Researcher: The target is the urease accessory protein UreF from a Nitrospirales bacterium: MSDSHDLKTYRLFQLTDSLFPTGAFACSYGLEAYAQEGVVHDAATLSSFIATSVRIALGRGDGLFASMSYVSSKNQAWNQIIAFDGMINAMKIAKEAREASVKIGRRLTSTMASVYPRHGTRKLSSMVKTRSICGHHAVMFGGLCAHLDISQKDCVQVFLYTWLSCVVSAAIRLRIIGPIEGQQQIASQMPLLTEVSDTILNRRAEDLAPSSPGLDIRMMTHEKSYSRLFIT

The starting design is an 86-residue minibinder: MFEVIERLKEVLKKNDSPFAKVLMKKVNQIEEKIKEIQEESDSEEEAEKLIKFMLGFYAYFIYDLLKKIGVSKEEFKEFLRELLGV

Structure prediction before any mutation:
């Protein structure tokens, strides 16, 4: 039976269901450490942390991994999926965040392959079961979306939104903001999510790592380019 | 590589800023991850590629935090060149 437009939308909601653990996003880039040291302590400092994390951590990291894994999975380029999983594993330096990312990714993959037994979802599940990959969330989310009739744009946009929702939830738990302020943060950051998702959709694997360290040093220290990568 | 990291840690230990404390935690995690990559990779060449990828990614965050504790642009450029081997 062909999938209808409504079914694709409901599958996307299912993938982002709040019943899946989301703490890995918040832990992987240090919100708790920033909060503990008082660097992030109110709506304004949280807004700055979110903007930096969306532009750099997601735009050049997890969000980009999700986008590239989508394409590789759709093309059945499974060795690329293995490579991306290894790269994201190296990037996740915080043990707790790394373990949570793998736990979420493995659970998501196992569940989706069981509920939607398709060639691509079964292949991803097999790779996780045989331990050919760790199964990091960003890689698995992108890989699975490719076989559930979800567009690459929707995959990336929802991945970024889910991260934002997770960080806001963590900020409320840490008492940085209240629940109404949390909804205000989500609403105010939507234009940034749109901007970064568009950027991600146009990026390639070279954007994950410096291809020329000398050039990257110049870019990082160039006033205009550097200002766009970091919040004031 | 580890010599450069130890120099950075010594600078951070002497700084009382909350930004230095956040950065020290990241530097310790980076050091542990480097050792893990070296132990688990199939070759030294693969380990080096993954380590350079990870360090390149975190260079953006390191610079942001170093700037807030008063490290000059010039000092950061030299640190980064030594760390990345350029």

Where do they meet?

Modeller: On a mostly helical surface of UreF. Binder helix 2 runs from target Glu37 to the region around Ile93 and Arg98. Helix 3 covers target Ala57, Arg60 and Met91, and helix 4 lies against target Ile217, Met220 and Thr221. All structures and binding effects here are computed, not measured.

Researcher: The first trial puts phenylalanine in place of binder Lys49, in helix 3. What happens?

Modeller: It ranks far lower, with no reliable binding pose. Lys49 has no lasting contact with the target, so the contacts leave this unexplained.

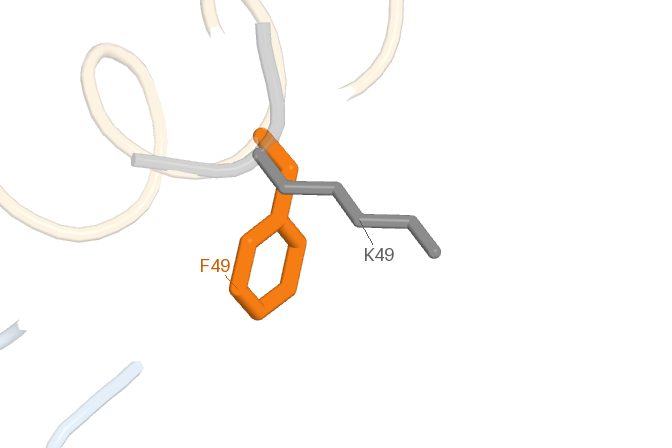
Phenylalanine in place of Lys49, overlaid on the earlier pose, with the old side chain gray and the new orange; target residues, blue in these close-ups, are too distant to appear. The close-ups each come from a single predicted structure, whose polar contacts are dashed; the description keeps to bonds found in a majority of the models.

Researcher: And glutamine in place of Phe57?

Modeller: Predicted affinity falls steeply. The ring lies against target Tyr29, Ala57, Arg60 and Met91. Glutamine retains only Met91 of these, and hydrogen-bonds to the target's Leu208 backbone as the binder shifts. That bond seems a poor exchange for broad nonpolar contact.

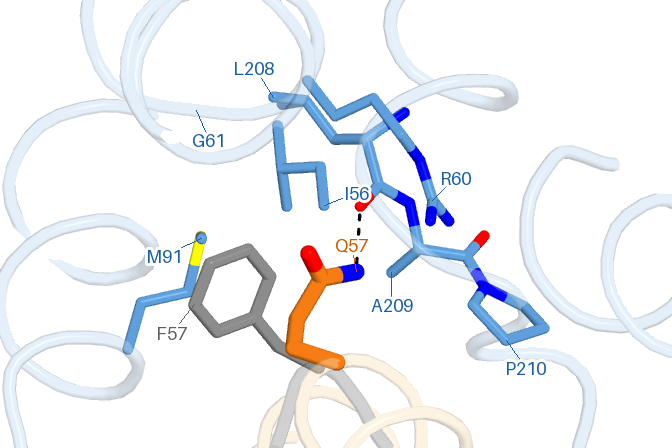
Glutamine in place of Phe57, with target Ile56, Arg60, Met91 and Leu208.

Researcher: What about tryptophan in place of Tyr63, with phenylalanine in place of Val86?

Modeller: The pair is predicted to be strongly deleterious. Position 63 still only grazes target Met220, and 86 still meets target Pro213, while binder Tyr58 and Tyr60 lose contacts. The added bulk may disturb helix 3, but neither mutation can be singled out.

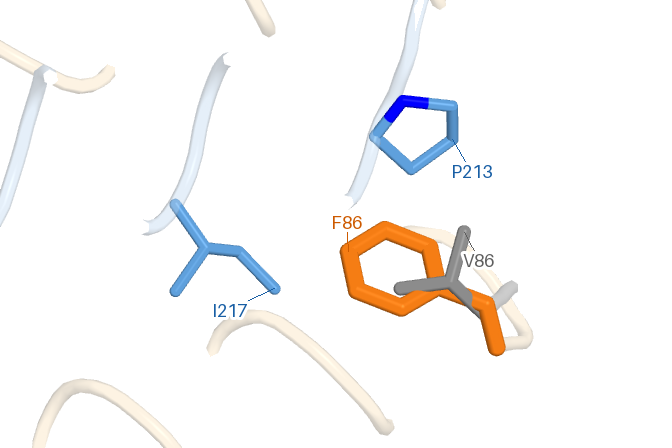
Phenylalanine in place of Val86, with target Pro213 and Ile217.

Researcher: In helix 2, serine in place of Lys25 and glutamine in place of Lys33?

Modeller: This ranks much lower, and its placement is uncertain. Lys25 only brushes target Ala33, whereas Lys33 hydrogen-bonds to the target's Asn89 backbone and rests on Ala90 and Ile93. Shortening it could cost that bond, though both mutations remain suspects.

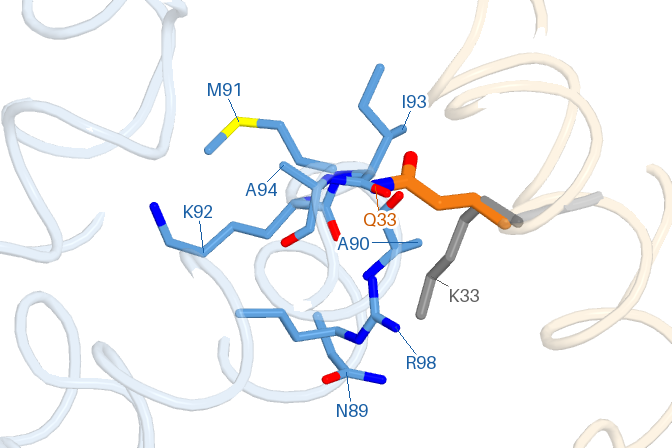
Glutamine in place of Lys33, overlaid on the earlier pose, with target Asn89, Ala90, Ile93 and Arg98.

Researcher: Phenylalanine in place of both Val22 and Tyr58?

Modeller: That is predicted to weaken binding greatly. The binder shifts, and position 22 keeps target Tyr34 but loses Glu37. Without its hydroxyl, position 58 still touches target Met91 and Ile93 but cannot hydrogen-bond to the Met91 backbone. Either loss could matter.

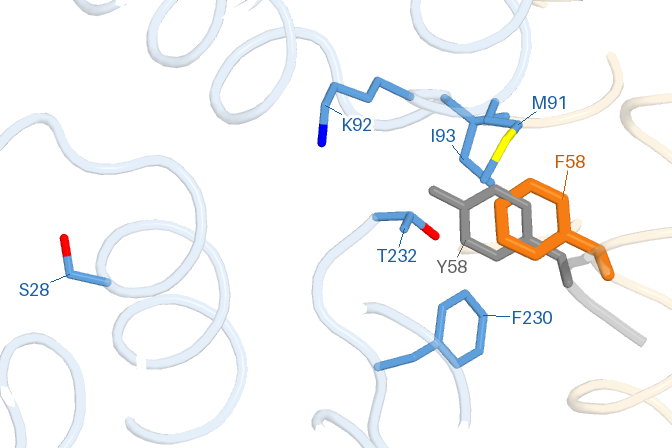
Phenylalanine in place of Tyr58, with target Met91, Lys92 and Ile93.

Researcher: Tyrosine in place of both Phe19 and Lys33?

Modeller: Predicted affinity drops sharply, and no dependable pose emerges. Phe19, which touches target Val39, gains only a hydroxyl. Swapping flexible lysine for a ring beside the target's backbone is more drastic, so I suspect position 33.

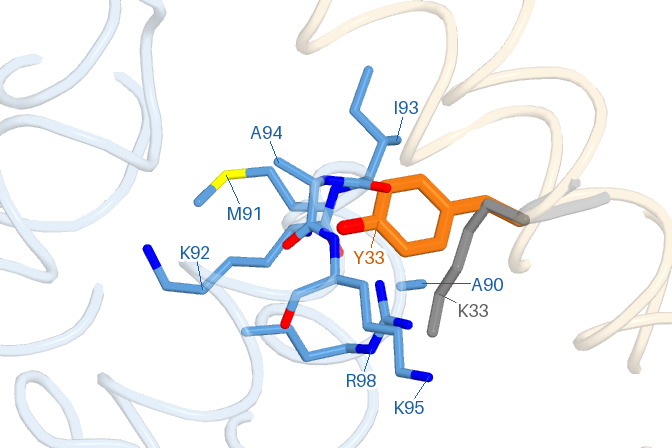
Tyrosine in place of Lys33, overlaid on the earlier pose, with target Ala90, Ile93 and Arg98.

Researcher: Arginine in place of Lys33, alone?

Modeller: It is predicted to strengthen binding, and this becomes the working design. Arginine hydrogen-bonds to the backbone of both target Asn89 and Ala90, where lysine bonds only to Asn89, and it stays against Ile93. Its guanidinium group offers several donors, which probably suits these carbonyls despite the positive charge of target Arg98 nearby.

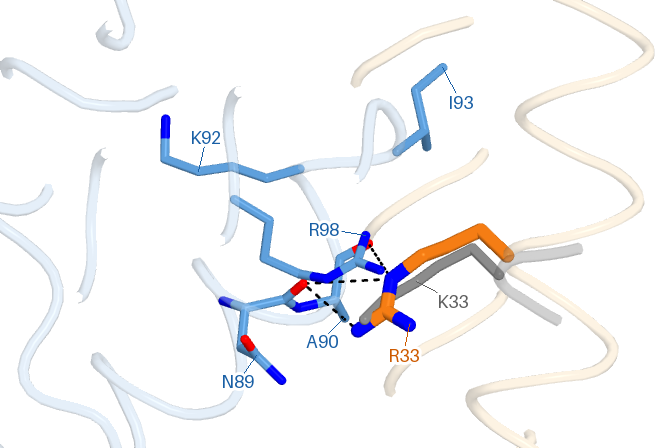
Arginine in place of Lys33, with target Asn89, Ala90, Ile93 and Arg98.

Researcher: With Arg33 carried forward, lysine in place of Leu50 and glutamate in place of Phe53?

Modeller: Together they are predicted to destabilize the complex severely. Position 50 loses target Met87. Position 53 gives up target Phe65, Met87, Leu208 and Pro210, touching only Ala209 in a shifted pose. Charges are costly to bury, which likely counts against them on this hydrophobic patch.

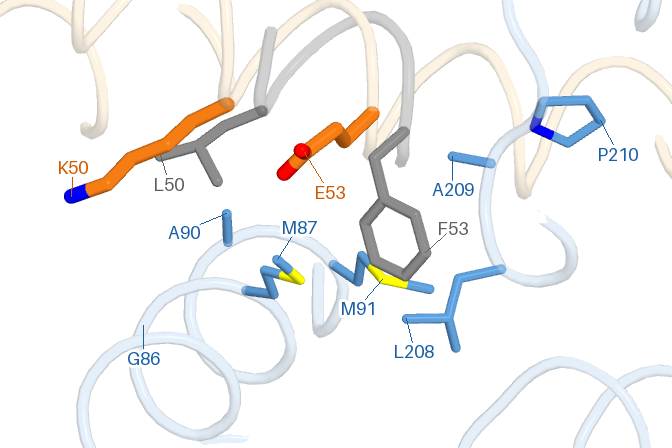
Glutamate in place of Phe53 and lysine in place of Leu50, with target Met87, Ala90, Leu208 and Ala209.

Researcher: Tyrosine in place of Ile30, and phenylalanine in place of Arg33?

Modeller: The variant ranks far below the working design and finds no convincing pose. Phenylalanine cannot make arginine's hydrogen bonds, and tyrosine may crowd target Ile93, which Ile30 rests against. Their effects are not separable.

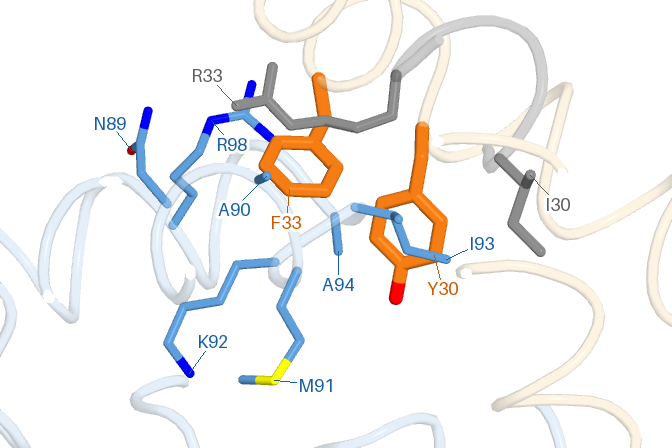
Phenylalanine in place of Arg33 and tyrosine in place of Ile30, overlaid on the earlier pose, with target Asn89, Ala90 and Ile93.

Researcher: Tryptophan in place of Arg33, and tyrosine in place of Glu36?

Modeller: Predicted affinity falls a long way, again without a trustworthy pose. The mutations remove both the arginine that bonds to the target's backbone and the glutamate that forms a salt bridge with target Arg98. Neutral rings probably substitute poorly in this polar cluster.

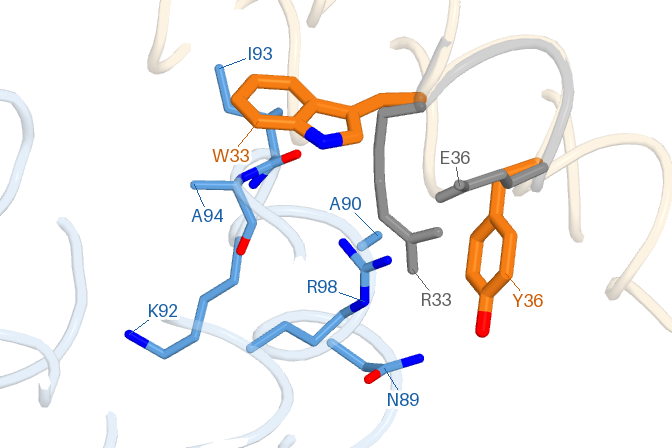
Tryptophan in place of Arg33 and tyrosine in place of Glu36, overlaid on the earlier pose, with target Asn89, Ala90 and Arg98.

Researcher: Tyrosine in place of Pro18, and arginine in place of Tyr58?

Modeller: This trial ranks lower. Arg58 preserves the hydrogen bond to the target's Met91 backbone, but Tyr18 only skims target Glu37 and Val39, where proline sits snugly. The pose moves, and binder Phe19, Lys21 and Val22 lose contacts too. That suggests trouble at the start of helix 2, without clearing Arg58.

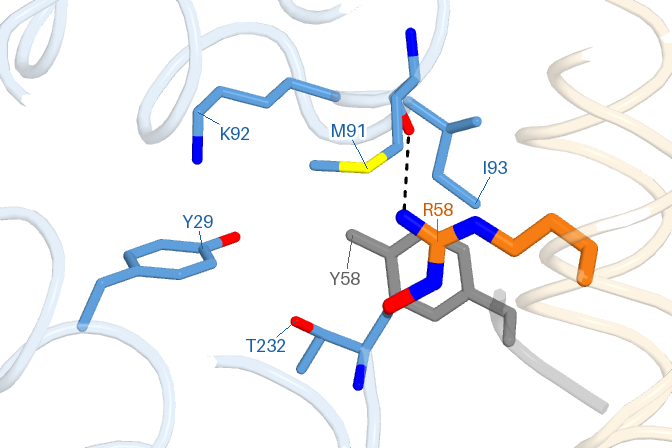
Arginine in place of Tyr58, with target Tyr29, Met91 and Ile93.

Researcher: Glutamine in place of Ile37, and isoleucine in place of Leu65?

Modeller: They are predicted to weaken binding. Gln37 still meets target Ala90, but brings a polar amide to a methyl group. Isoleucine, branching closer to the backbone, hardly reaches target Tyr34, which leucine contacts well. Either may be responsible.

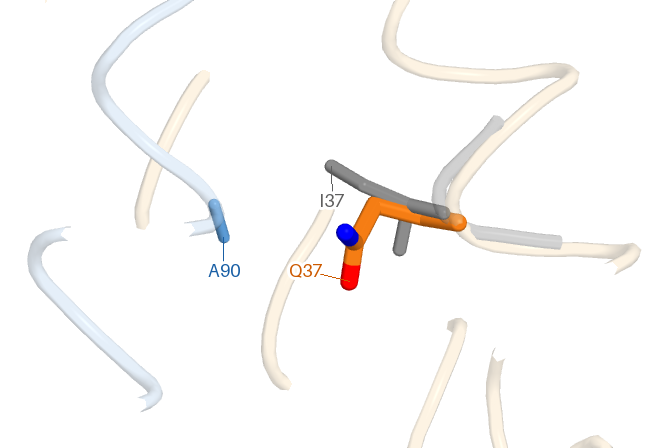
Glutamine in place of Ile37, with target Ala90.

Researcher: Glutamate in place of Gln29, and glutamine in place of Tyr58?

Modeller: Predicted affinity rises, and both mutations join the working design. Glu29 keeps its contacts with target Ile93 and Ala94. Gln58 packs less against target Met91 but retains the hydrogen bond to its backbone, so a ring appears unnecessary. Binder Tyr63 also gains contact with target Thr221. Added negative charge might suit the region near target Arg98, but no new salt bridge appears, and the credit stays shared.

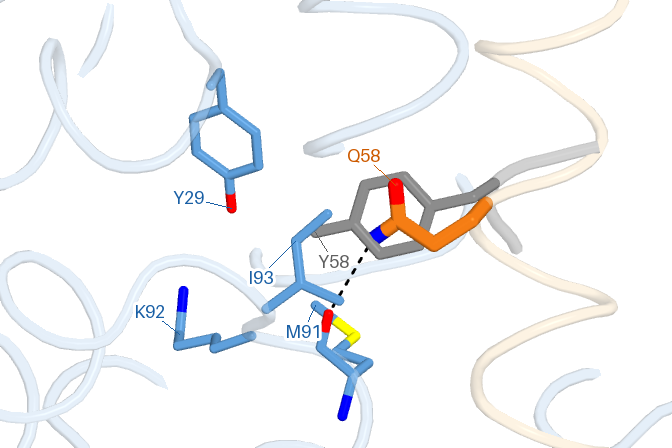
Glutamine in place of Tyr58, with target Tyr29, Met91 and Ile93.

Researcher: From there, tyrosine in place of Phe19 and glutamine in place of Glu46?

Modeller: The pair is predicted to be neutral and is not kept. Tyr19 touches target Val39 as phenylalanine does, and position 46 stays off the interface. This tolerance supports suspecting Tyr33 in the earlier double-tyrosine trial.

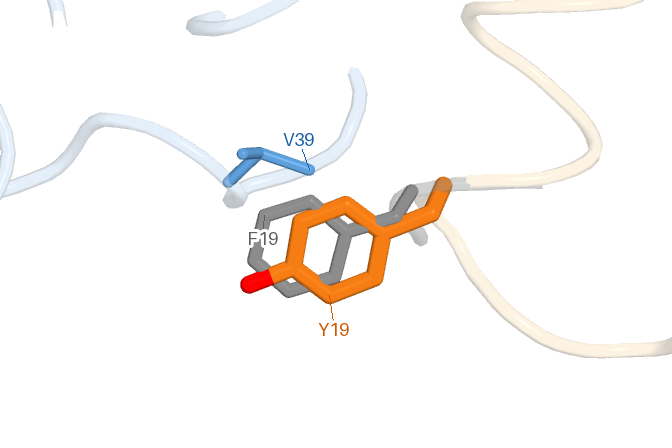
Tyrosine in place of Phe19, with target Val39.

Researcher: Lysine in place of Asp42, in a loop?

Modeller: It ranks about level, so Asp42 stays. Neither side chain makes sustained contact with the target, which is probably why reversing the charge matters little.

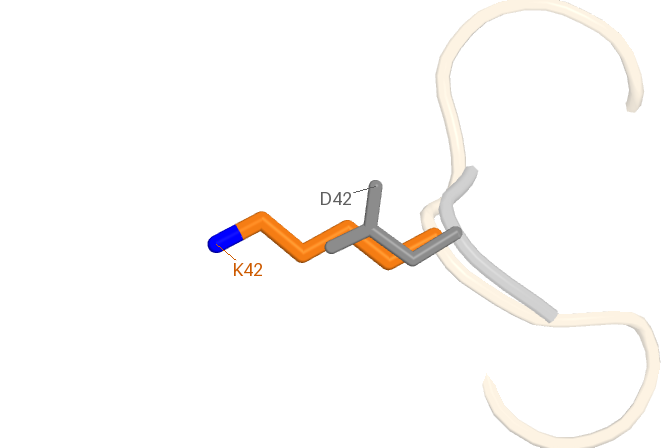
Lysine in place of Asp42, with no target residue near enough to show.

Researcher: And glutamine in place of Glu46 by itself?

Modeller: Predicted affinity is essentially unchanged, and the working design stands. Neither residue engages the target. As in the previous two trials, binder Glu74 no longer lies near the like-charged target Glu223, with no evident benefit.

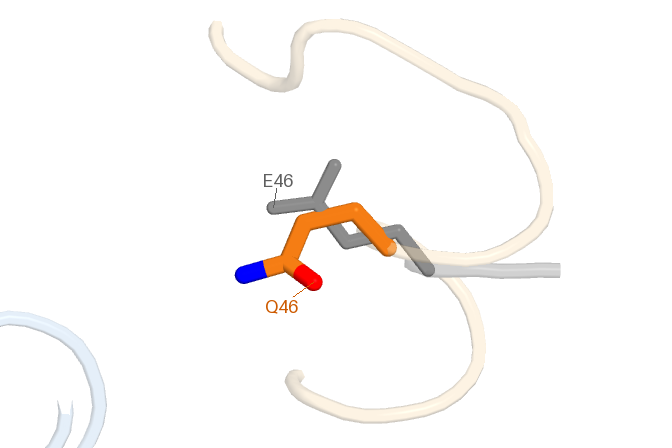
Glutamine in place of Glu46, with no target residue in range.

Researcher: Which design is best overall?

Modeller: The one carrying Glu29, Arg33 and Gln58, which ranks higher than the start and has a confidently predicted interface: MFEVIERLKEVLKKNDSPFAKVLMKKVNEIEERIKEIQEESDSEEEAEKLIKFMLGFQAYFIYDLLKKIGVSKEEFKEFLRELLGV

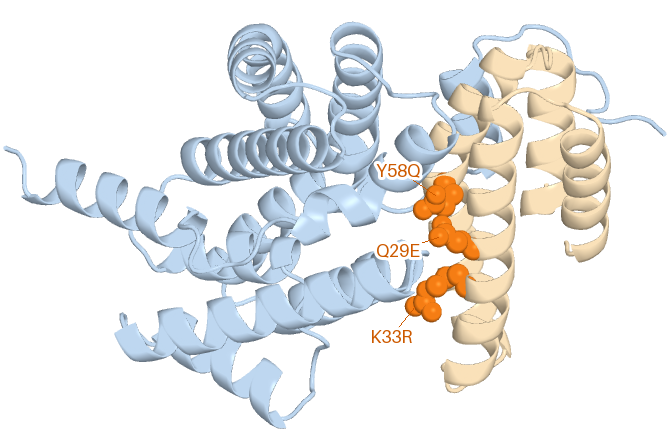
The final complex, with the target pale blue, the binder pale orange and the changed side chains as orange spheres.

Researcher: So what does this target want from a binder?

Modeller: The predictions favor a hydrophobic center with hydrogen-bond donors beside it. The center is binder Phe57 against target Ala57, Arg60 and Met91, with Leu50 and Phe53 on the adjoining nonpolar patch. The donors address the target's backbone: arginine at binder position 33 for Asn89 and Ala90, and glutamine at 58, paired with Glu29, for Met91. Binder Glu36 supplies the salt bridge to target Arg98.

Mostly on the evidence of paired mutations, the predictions also favor keeping binder Pro18, Val22, Ile30, Ile37 and Leu65, and avoiding rings at 33 or charges at 50 and 53. Glutamine at 57 fares poorly on its own. Positions 42 and 46 look tolerant, but Lys49 shows that a residue outside the interface is not necessarily free to change.